The site considered here, on a ParB/Sulfiredoxin domain-containing protein from Mycobacteriaceae, posed a mixed chemical problem. Most of it was helical, and it set greasy side chains (I29, A32, A120, I123, M126) beside charged ones: K28 and R124 were basic, E119 and E128 acidic. Y122 offered both an aromatic ring and a hydroxyl, while Q89 lay on a neighbouring loop. A binder therefore had to bury nonpolar surface without leaving the polar groups unsatisfied.

Target sequence: MPENTGRIPDDRVKSENYGMHYDPRNEKIVEAARAVPDEKWKQLPVVNLPARTTLEANEDTLKKRSIDKVVNGVEPFREGYVIKLWRDQDAKLHVVDGHHRVAMYHALGKVVPVRIMDEADYIRLMGEAK

The binder was a nanobody, and both chains are numbered sequentially from their first residue.

Starting binder sequence: QVQLQESGGGLVQAGGSLRLSCAASGYSGIIYLMGWYRQAPGKEREFVAAISSSGTTAYADSVKGRFTISRDNAKNTVYLQMNSLKPEDTAVYYCAAQPGLDSVTPYWGQGTQVTVSS

The two are predicted to dock like this:
């Protein structure tokens, strides 16, 4: 682990405060999964994860103000936003997109609706025309 | 630039077997994803099978249990073992390669004809 300088900007918070473990090593796989069209993602089932299930993230910090606006009721939280996750070969779940949305789900103590893609899903979905 | 060379196509009687090979050249690393597509006359090109550099495979439903894909990472070569062939498998078979996860457009071979007679 590199020496932690301990400094993040005042308008940022650690993603670990919201049930995410920072791990940038799978960033290329996550980027490839993010590029898969929504219509193909929608072929995967929606599953509800228990509130505050630990997720792997490639973003170490988040915009504090964006999370606070939703948590404090300044902006409405739109339930039903389905989070896209990648399951790696160790069965760890990586956030593909929506890190701030995950933080909002977790801070509000809500179950997280997700779609989970693994490498076999990716190969099949990207190989098939539809 | 990646170049793909297919081999192993031909004429075979129904129930028979063929083994296709595709060697990639012009890429210095291990190609992430290699696979096979096929196109019968008057039909759209369809996915057959693919295999990643880690060995994860996917197959079209129409070939599951009959076709087996494999690869040799050191040679950047992919193989398709086709067993229990049916006349419906008659098509031009194309090798495809996606060198890395960030490659938007796959490379294609020129195709090899597989003809299954009844």
């Amino acid at each position: 682990m590199p020496e932690n300088t301990g400094r993040i900007p005042d308008d940022r918070v650690k993603s670990e405060n919201y049930g995410m473990h920072y791990d940038p090593r799978n960033e290329k796989i996550v980027e490839a999964a993010r590029a898969v069209p929504d219509e193909k993602w929608k072929q995967l089932p929606v599953v509800n994860l228990p509130a505050r299930t630990t997720l792997e993230a490639n973003e170490d910090t988040l915009k504090k103000r964006s999370i606070d606006k939703v948590v404090n009721g300044v902006e409405p939280f739109r339930e039903g936003y389905v989070i896209k996750l990648w399951r790696d070969q160790d069965a760890k779940l990586h956030v593909v997109d929506g890190h701030h949305r995950v933080a909002m789900y977790h801070a509000l103590g809500k179950v997280v609706p997700v779609r989970i893609m693994d490498e076999a899903d990716y190969i099949r979905l990207m190989g098939e025309a539809k | 630039q990646v170049q793909l060379q297919e081999s192993g196509g031909g004429l075979v009687q129904a129930g028979g077997s063929l083994r296709l090979s595709c060697a990639a050249s012009g890429y210095s690393g291990i190609i992430y994803l290699m696979g096979w597509y096929r196109q019968a006359p008057g039909k759209e090109r369809e996915f057959v099978a693919a295999i990643s550099s880690s060995g994860t495979t996917a197959y079209a439903d129409s070939v599951k249990g009959r076709f087996t894909i494999s690869r040799d990472n050191a040679k950047n070569t992919v193989y398709l073992q086709m067993n229990s062939l049916k006349p419906e498998d008659t098509a031009v078979y194309y090798c495809a390669a996606q060198p890395g996860l960030d490659s938007v457009t796959p490379y294609w071979g020129q195709g090899t004809q597989v003809t299954v007679s009844s």

Every structure and every outcome described here was computed, and none was measured. In the starting model, four binder residues hydrogen-bonded to target E119: Y32 in CDR1 and S52, S54 and T56 in CDR2. T56 also packed against E119, A120 and I123. L33 (CDR1) lay against I123, A58 (CDR2) against I123 and R124, and L101 (CDR3) against K28, I29 and A32. At the framework edge, Y37 hydrogen-bonded to the backbone of G127 and packed on that residue, while F47 packed on G127 and E128. This design served as the first template.

Following S52Y, T56Q, A58V and L101Y, binding to the target was predicted to be greatly reduced. The first three replacements lay in CDR2, where S52 and T56 had bonded to E119 and A58 had met I123 and R124; the fourth replaced the CDR3 leucine on K28, I29 and A32. The mutant was not placed reliably, so its new contacts could not be read. All four side chains were larger than those they replaced, and crowding may have contributed. The template was retained.

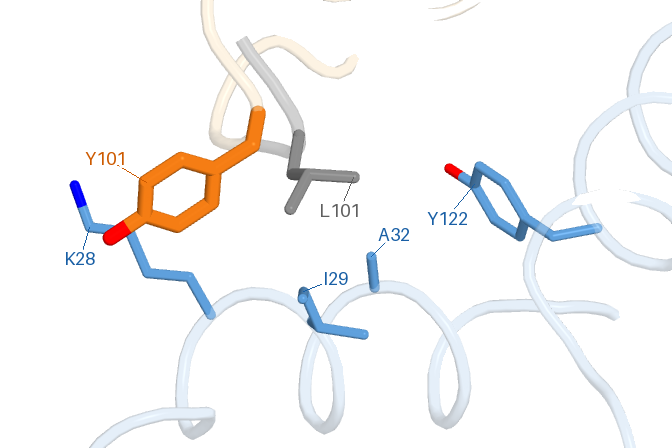
L101Y, laid onto the earlier design's pose, with target residues K28, I29, A32 and Y122; the old side chain is gray, the new one orange and the target blue. The close-ups each come from a single predicted structure, whose polar contacts are dashed; a bond that most other predictions lack is treated as absent in the text.

If L33I, S52R, T56N and L101Y were introduced into the binder, predicted binding to the target would weaken greatly. L33 had packed on I123, S52 and T56 had bonded to E119, and L101 had covered K28, I29 and A32. R52 brought a positive charge towards acidic E119, yet no trustworthy interface emerged. Any benefit from that charge was evidently not enough to offset the set as a whole, and the four effects could not be separated. The template stayed as it was.

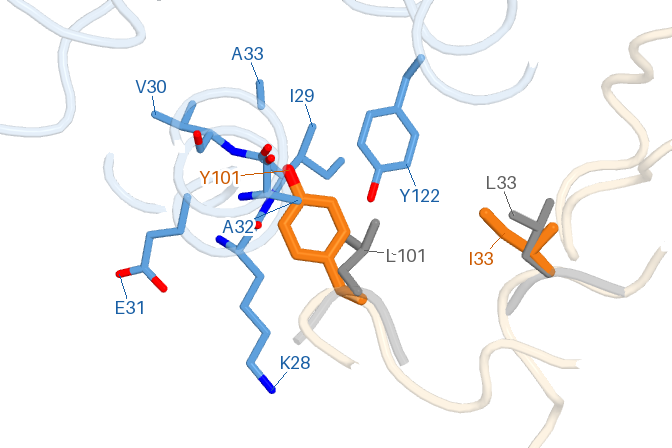
L101Y and L33I, laid onto the earlier design's pose, with target residues K28, I29, V30, E31, A32, A33 and Y122.

With S52T and T56R made in this binder, predicted binding to the target went down sharply. Both replacements fell in CDR2, at two of the hydroxyl residues bonded to E119. T52 kept a hydroxyl but added a methyl group; R56 exchanged a compact side chain for a long, charged one. The model gave no dependable arrangement for either. The added bulk may have been poorly accommodated where T56 had packed on E119, A120 and I123. The template was unchanged.

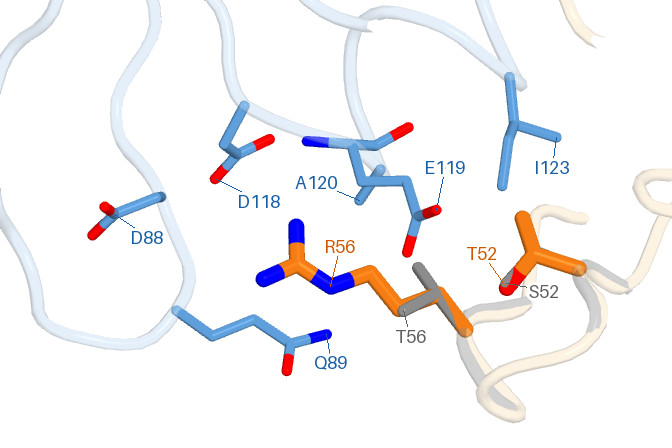
T56R and S52T, laid onto the earlier design's pose, with target residues D88, Q89, D118, E119, A120 and I123.

Set against the template, the mutant carrying S52R and L101M was predicted to underperform it by a wide margin. S52 had supplied a hydrogen bond to E119, and L101 had packed on K28, I29 and A32. Methionine remained nonpolar, so loss of greasy character at position 101 was an unlikely cause; its greater flexibility or the large, charged R52 may have mattered. The binding pose was too uncertain to decide between them. The template was kept.

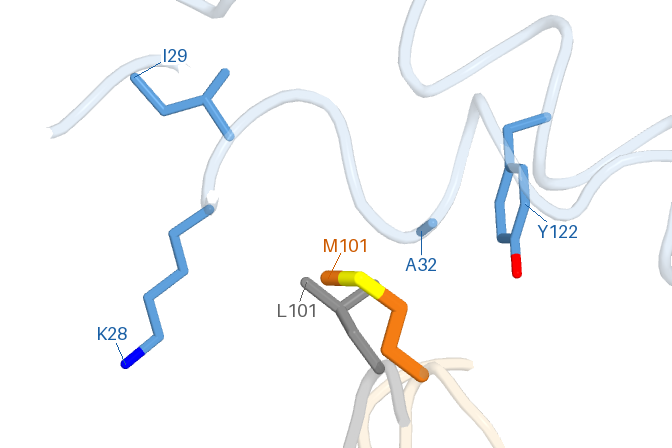
L101M, with target residues K28, I29, A32 and Y122.

The L33W, A50I variant was thought to leave this binder far less able to bind the target. L33 (CDR1) had packed on I123, and A50, at the start of CDR2, had only grazed the same residue. Both replacements were nonpolar, as suited an isoleucine neighbour, but both were larger, and together they may have overfilled the space around I123. The prediction settled on no clear interface, and the earlier template remained in use.

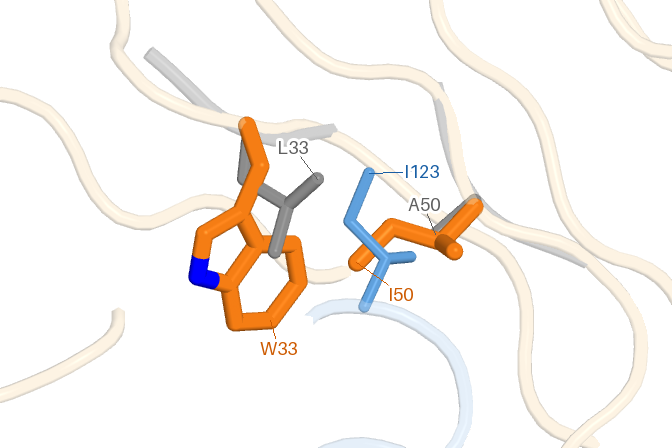
L33W and A50I, laid onto the earlier design's pose, with target residue I123.

Following S52T and S54Y, binding to the target was predicted to be greatly reduced. Both CDR2 serines had hydrogen-bonded to E119. Their replacements retained hydroxyl groups, so the ability to form hydrogen bonds was not in itself lost. Size was the clearer difference, especially at Y54, and may have disturbed the fit. With no reliable pose, the fate of either bond was unknown. The template was not replaced.

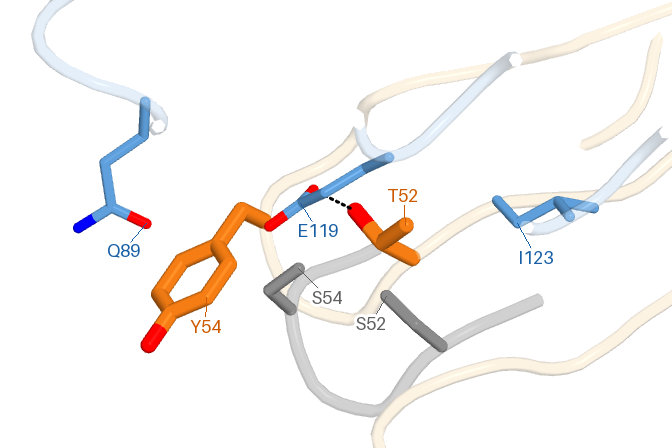
S52T and S54Y, with target residues Q89, E119 and I123.

If L33F, S54A, A58L and L101Y were introduced into the binder, predicted binding to the target would weaken greatly. The set altered the packing residue on I123, removed the S54 hydroxyl that had bonded to E119, enlarged the small residue beside I123 and R124, and placed a tyrosine where L101 had met K28, I29 and A32. Alanine could not replace the side-chain hydrogen bond of S54, one plausible contribution among four. The mutant's contacts were unresolved, and the template stood.

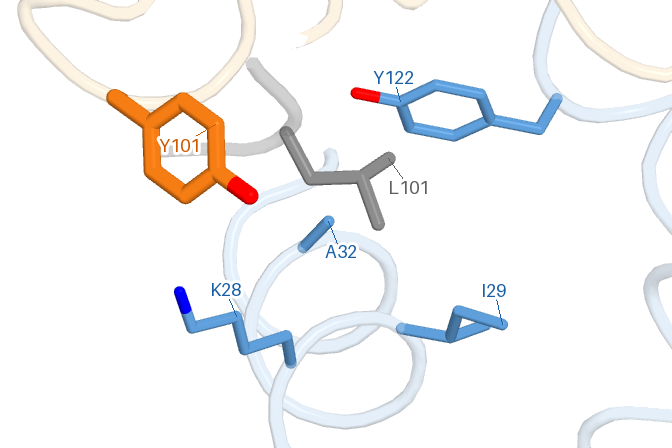
L101Y, laid onto the earlier design's pose, with target residues K28, I29, A32 and Y122.

With Q98R and L101I made in this binder, predicted binding to the target went up. Both positions lay in CDR3. Q98 had made only slight contact with Y122, whereas R98 hydrogen-bonded to the backbone of M126. I101 preserved the packing on K28, I29 and A32 and extended it to Y122. The added polar and nonpolar contacts may both have helped, though their shares could not be divided. This mutant became the new template.

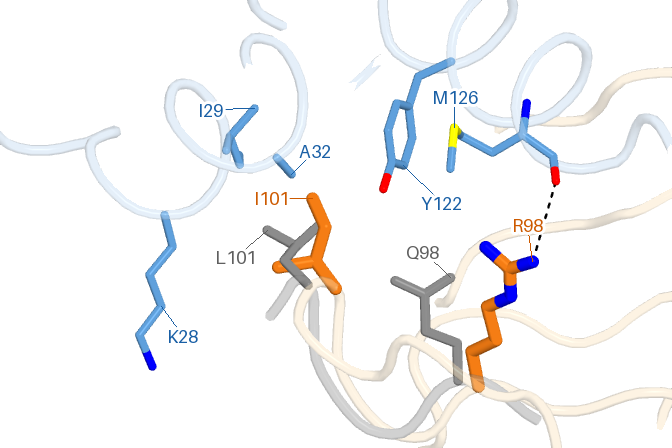
L101I and Q98R, with target residues K28, I29, A32, Y122 and M126.

Set against this new template, the mutant with L33H, A50L, T56R and R98M was predicted to fall far behind. L33 had packed on I123, A50 had lightly touched it, T56 had bonded to E119 and packed around it, and R98 had bonded to the M126 backbone. M98 could not supply a comparable side-chain hydrogen bond, which may have been part of the cost. The model was too unsure to show what replaced these contacts. The template carrying R98 and I101 was retained.

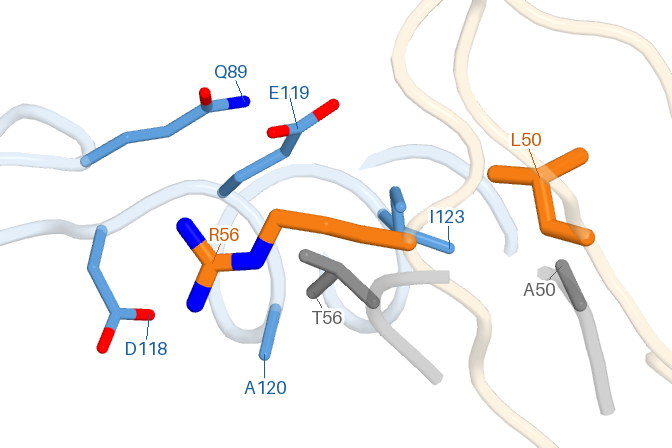
T56R and A50L, with target residues Q89, D118, E119, A120 and I123.

The S52E, Y59H, R98K, I101A variant was thought to leave this binder far less able to bind the target. S52 had bonded to E119; Y59 (CDR2) had only brushed R124; R98 had bonded to the M126 backbone; and I101 had packed on K28, I29, A32 and Y122. E52 set a negative charge near acidic E119, where repulsion was a reasonable suspicion, while A101 offered less nonpolar surface. No firm pose distinguished these possibilities. The template was unchanged.

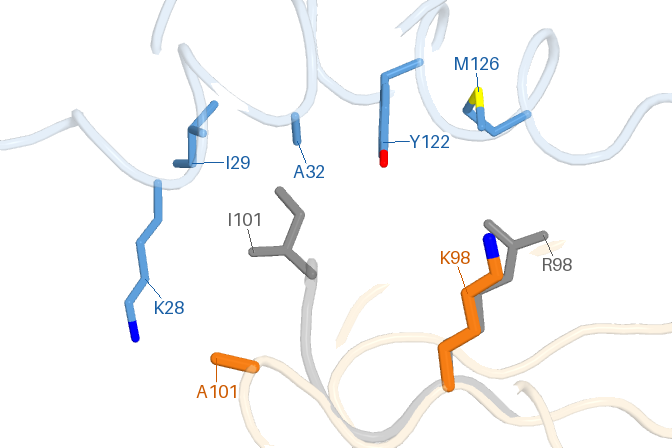
I101A and R98K, laid onto the earlier design's pose, with target residues K28, I29, A32, Y122 and M126.

Following P99L, binding to the target was predicted to be essentially unaltered. Residue 99, in CDR3, had no lasting target contact before or after the replacement. The framework residue F47 lost its packing on R124, but this brought no appreciable predicted penalty. The leucine was probably too remote from the target to add useful nonpolar contact. The template kept P99.

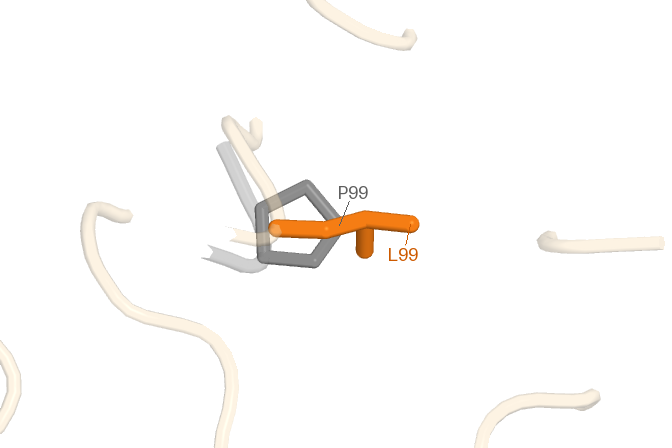
P99L, with no target residue close enough to be drawn.

If T57A was introduced into the binder, predicted binding to the target would improve. This CDR2 residue had touched A120 only lightly as threonine, and did no more as alanine. The replacement removed a hydroxyl and some bulk, but the contacts did not explain the gain. T57A was carried forward into a new template.

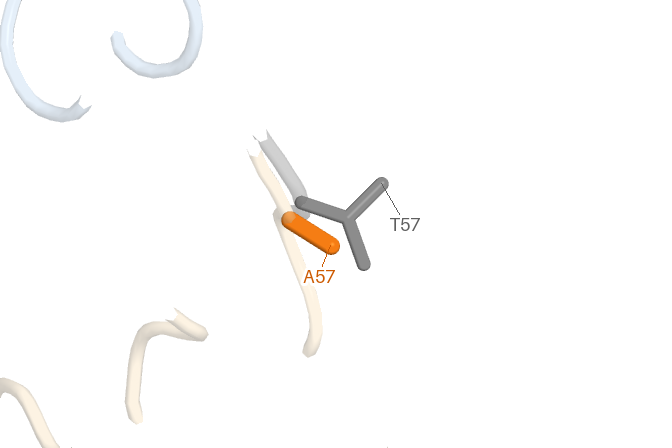
T57A, with no target residue close enough to be drawn.

With Y32G, S54W, T56S and A58M made in this binder, predicted binding to the target went down sharply. In the template, Y32 and T56 had bonded to E119, S54 had bonded to both Q89 and E119, and A58 had packed on I123 and R124. G32 had no side chain with which to replace the tyrosine's bond, a likely but unisolated loss. S56 kept its hydroxyl, yet the mutant as a whole gave no credible interface. The template remained.

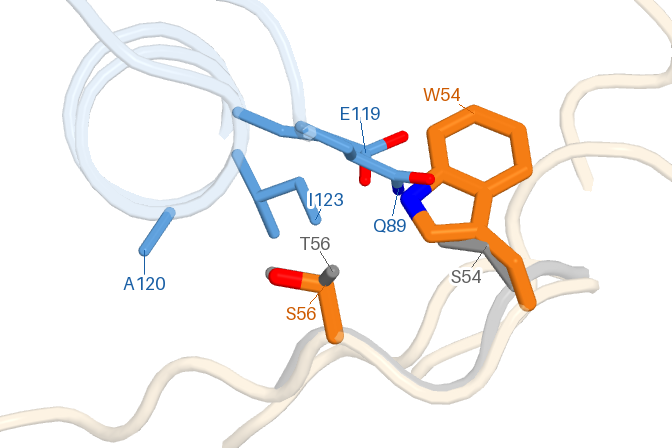
T56S and S54W, laid onto the earlier design's pose, with target residues Q89, E119, A120 and I123.

Set against the template, the S54N mutant was predicted to match it closely. S54 had hydrogen-bonded to Q89 and E119; N54 retained the bond to E119 but packed on Q89 instead of bonding to it. Asparagine, also polar and uncharged, probably preserved enough of the serine's role here. With no clear gain, S54 was kept in the template.

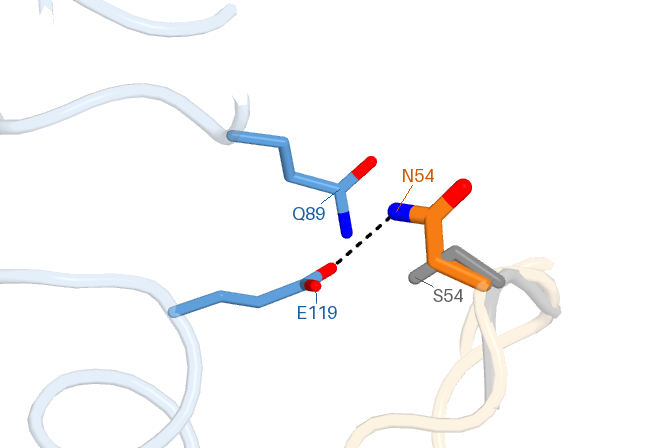
S54N, with target residues Q89 and E119.

The G55R, P99L, S103D, V104L variant was thought to leave this binder better able to bind the target. R55 (CDR2), L99 and D103 (both CDR3) made no lasting target contacts, while L104 came into light contact with Y122 and M126. Elsewhere in CDR3, the unchanged D102 gained a salt bridge with K28. That pairing of opposite charges may have contributed, but no single replacement could be credited. All four entered the new template.

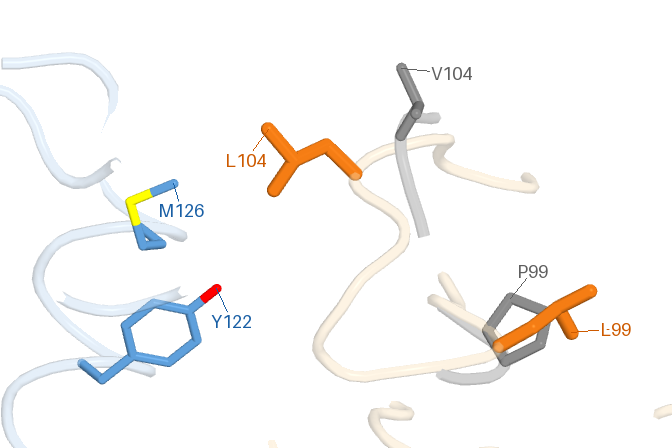
V104L and P99L, with target residues Y122 and M126.

Following S54N, now in this altered background, binding to the target was predicted to be reduced. As before, N54 kept the hydrogen bond to E119 and exchanged the one to Q89 for packing. This time R98 also lost a hydrogen bond to Y122, which may account for the less favourable result. The replacement was not adopted, and S54 stayed.

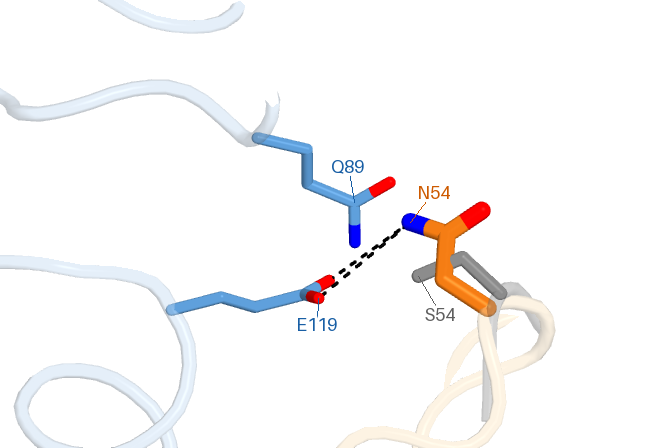
S54N, with target residues Q89 and E119.

The best design overall was therefore the template carrying Q98R, L101I, T57A, G55R, P99L, S103D and V104L. It was predicted to be far better than the starting binder, although its modelled interface earned only moderate confidence.

Final binder sequence: QVQLQESGGGLVQAGGSLRLSCAASGYSGIIYLMGWYRQAPGKEREFVAAISSSRTAAYADSVKGRFTISRDNAKNTVYLQMNSLKPEDTAVYYCAARLGIDDLTPYWGQGTQVTVSS

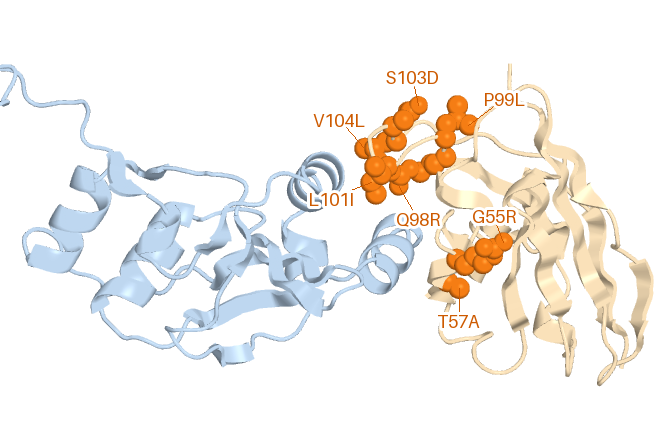
The whole final complex, with the target pale blue, the binder pale orange and the side chains that differ from the start shown as orange spheres.

Taken together, the predictions favored a binder that met E119 with compact hydroxyl side chains at S52, S54 and T56, supported by Y32. Larger or charged replacements at 52 and 56 appeared only in failed sets, so they are best avoided, though none was tested alone. S54N was tolerated in one background and unfavourable in another, which made serine the safer choice. Around I123, the predictions favored keeping L33 and the small A50 and A58; bulkier residues there also failed only in company.

In CDR3, the favored pattern was a nonpolar, branched I101 against A32 and Y122, an arginine at 98 able to hydrogen-bond to Y122 or the M126 backbone, and an acidic D102 facing K28. Tyrosine, methionine and alanine at 101, and methionine and lysine at 98, accompanied large predicted losses, always alongside other changes. Y37 and F47 held the G127 edge and were never replaced. Finally, T57A showed that a replacement could be predicted to help without any visible new contact, so contacts alone were an incomplete guide to this site.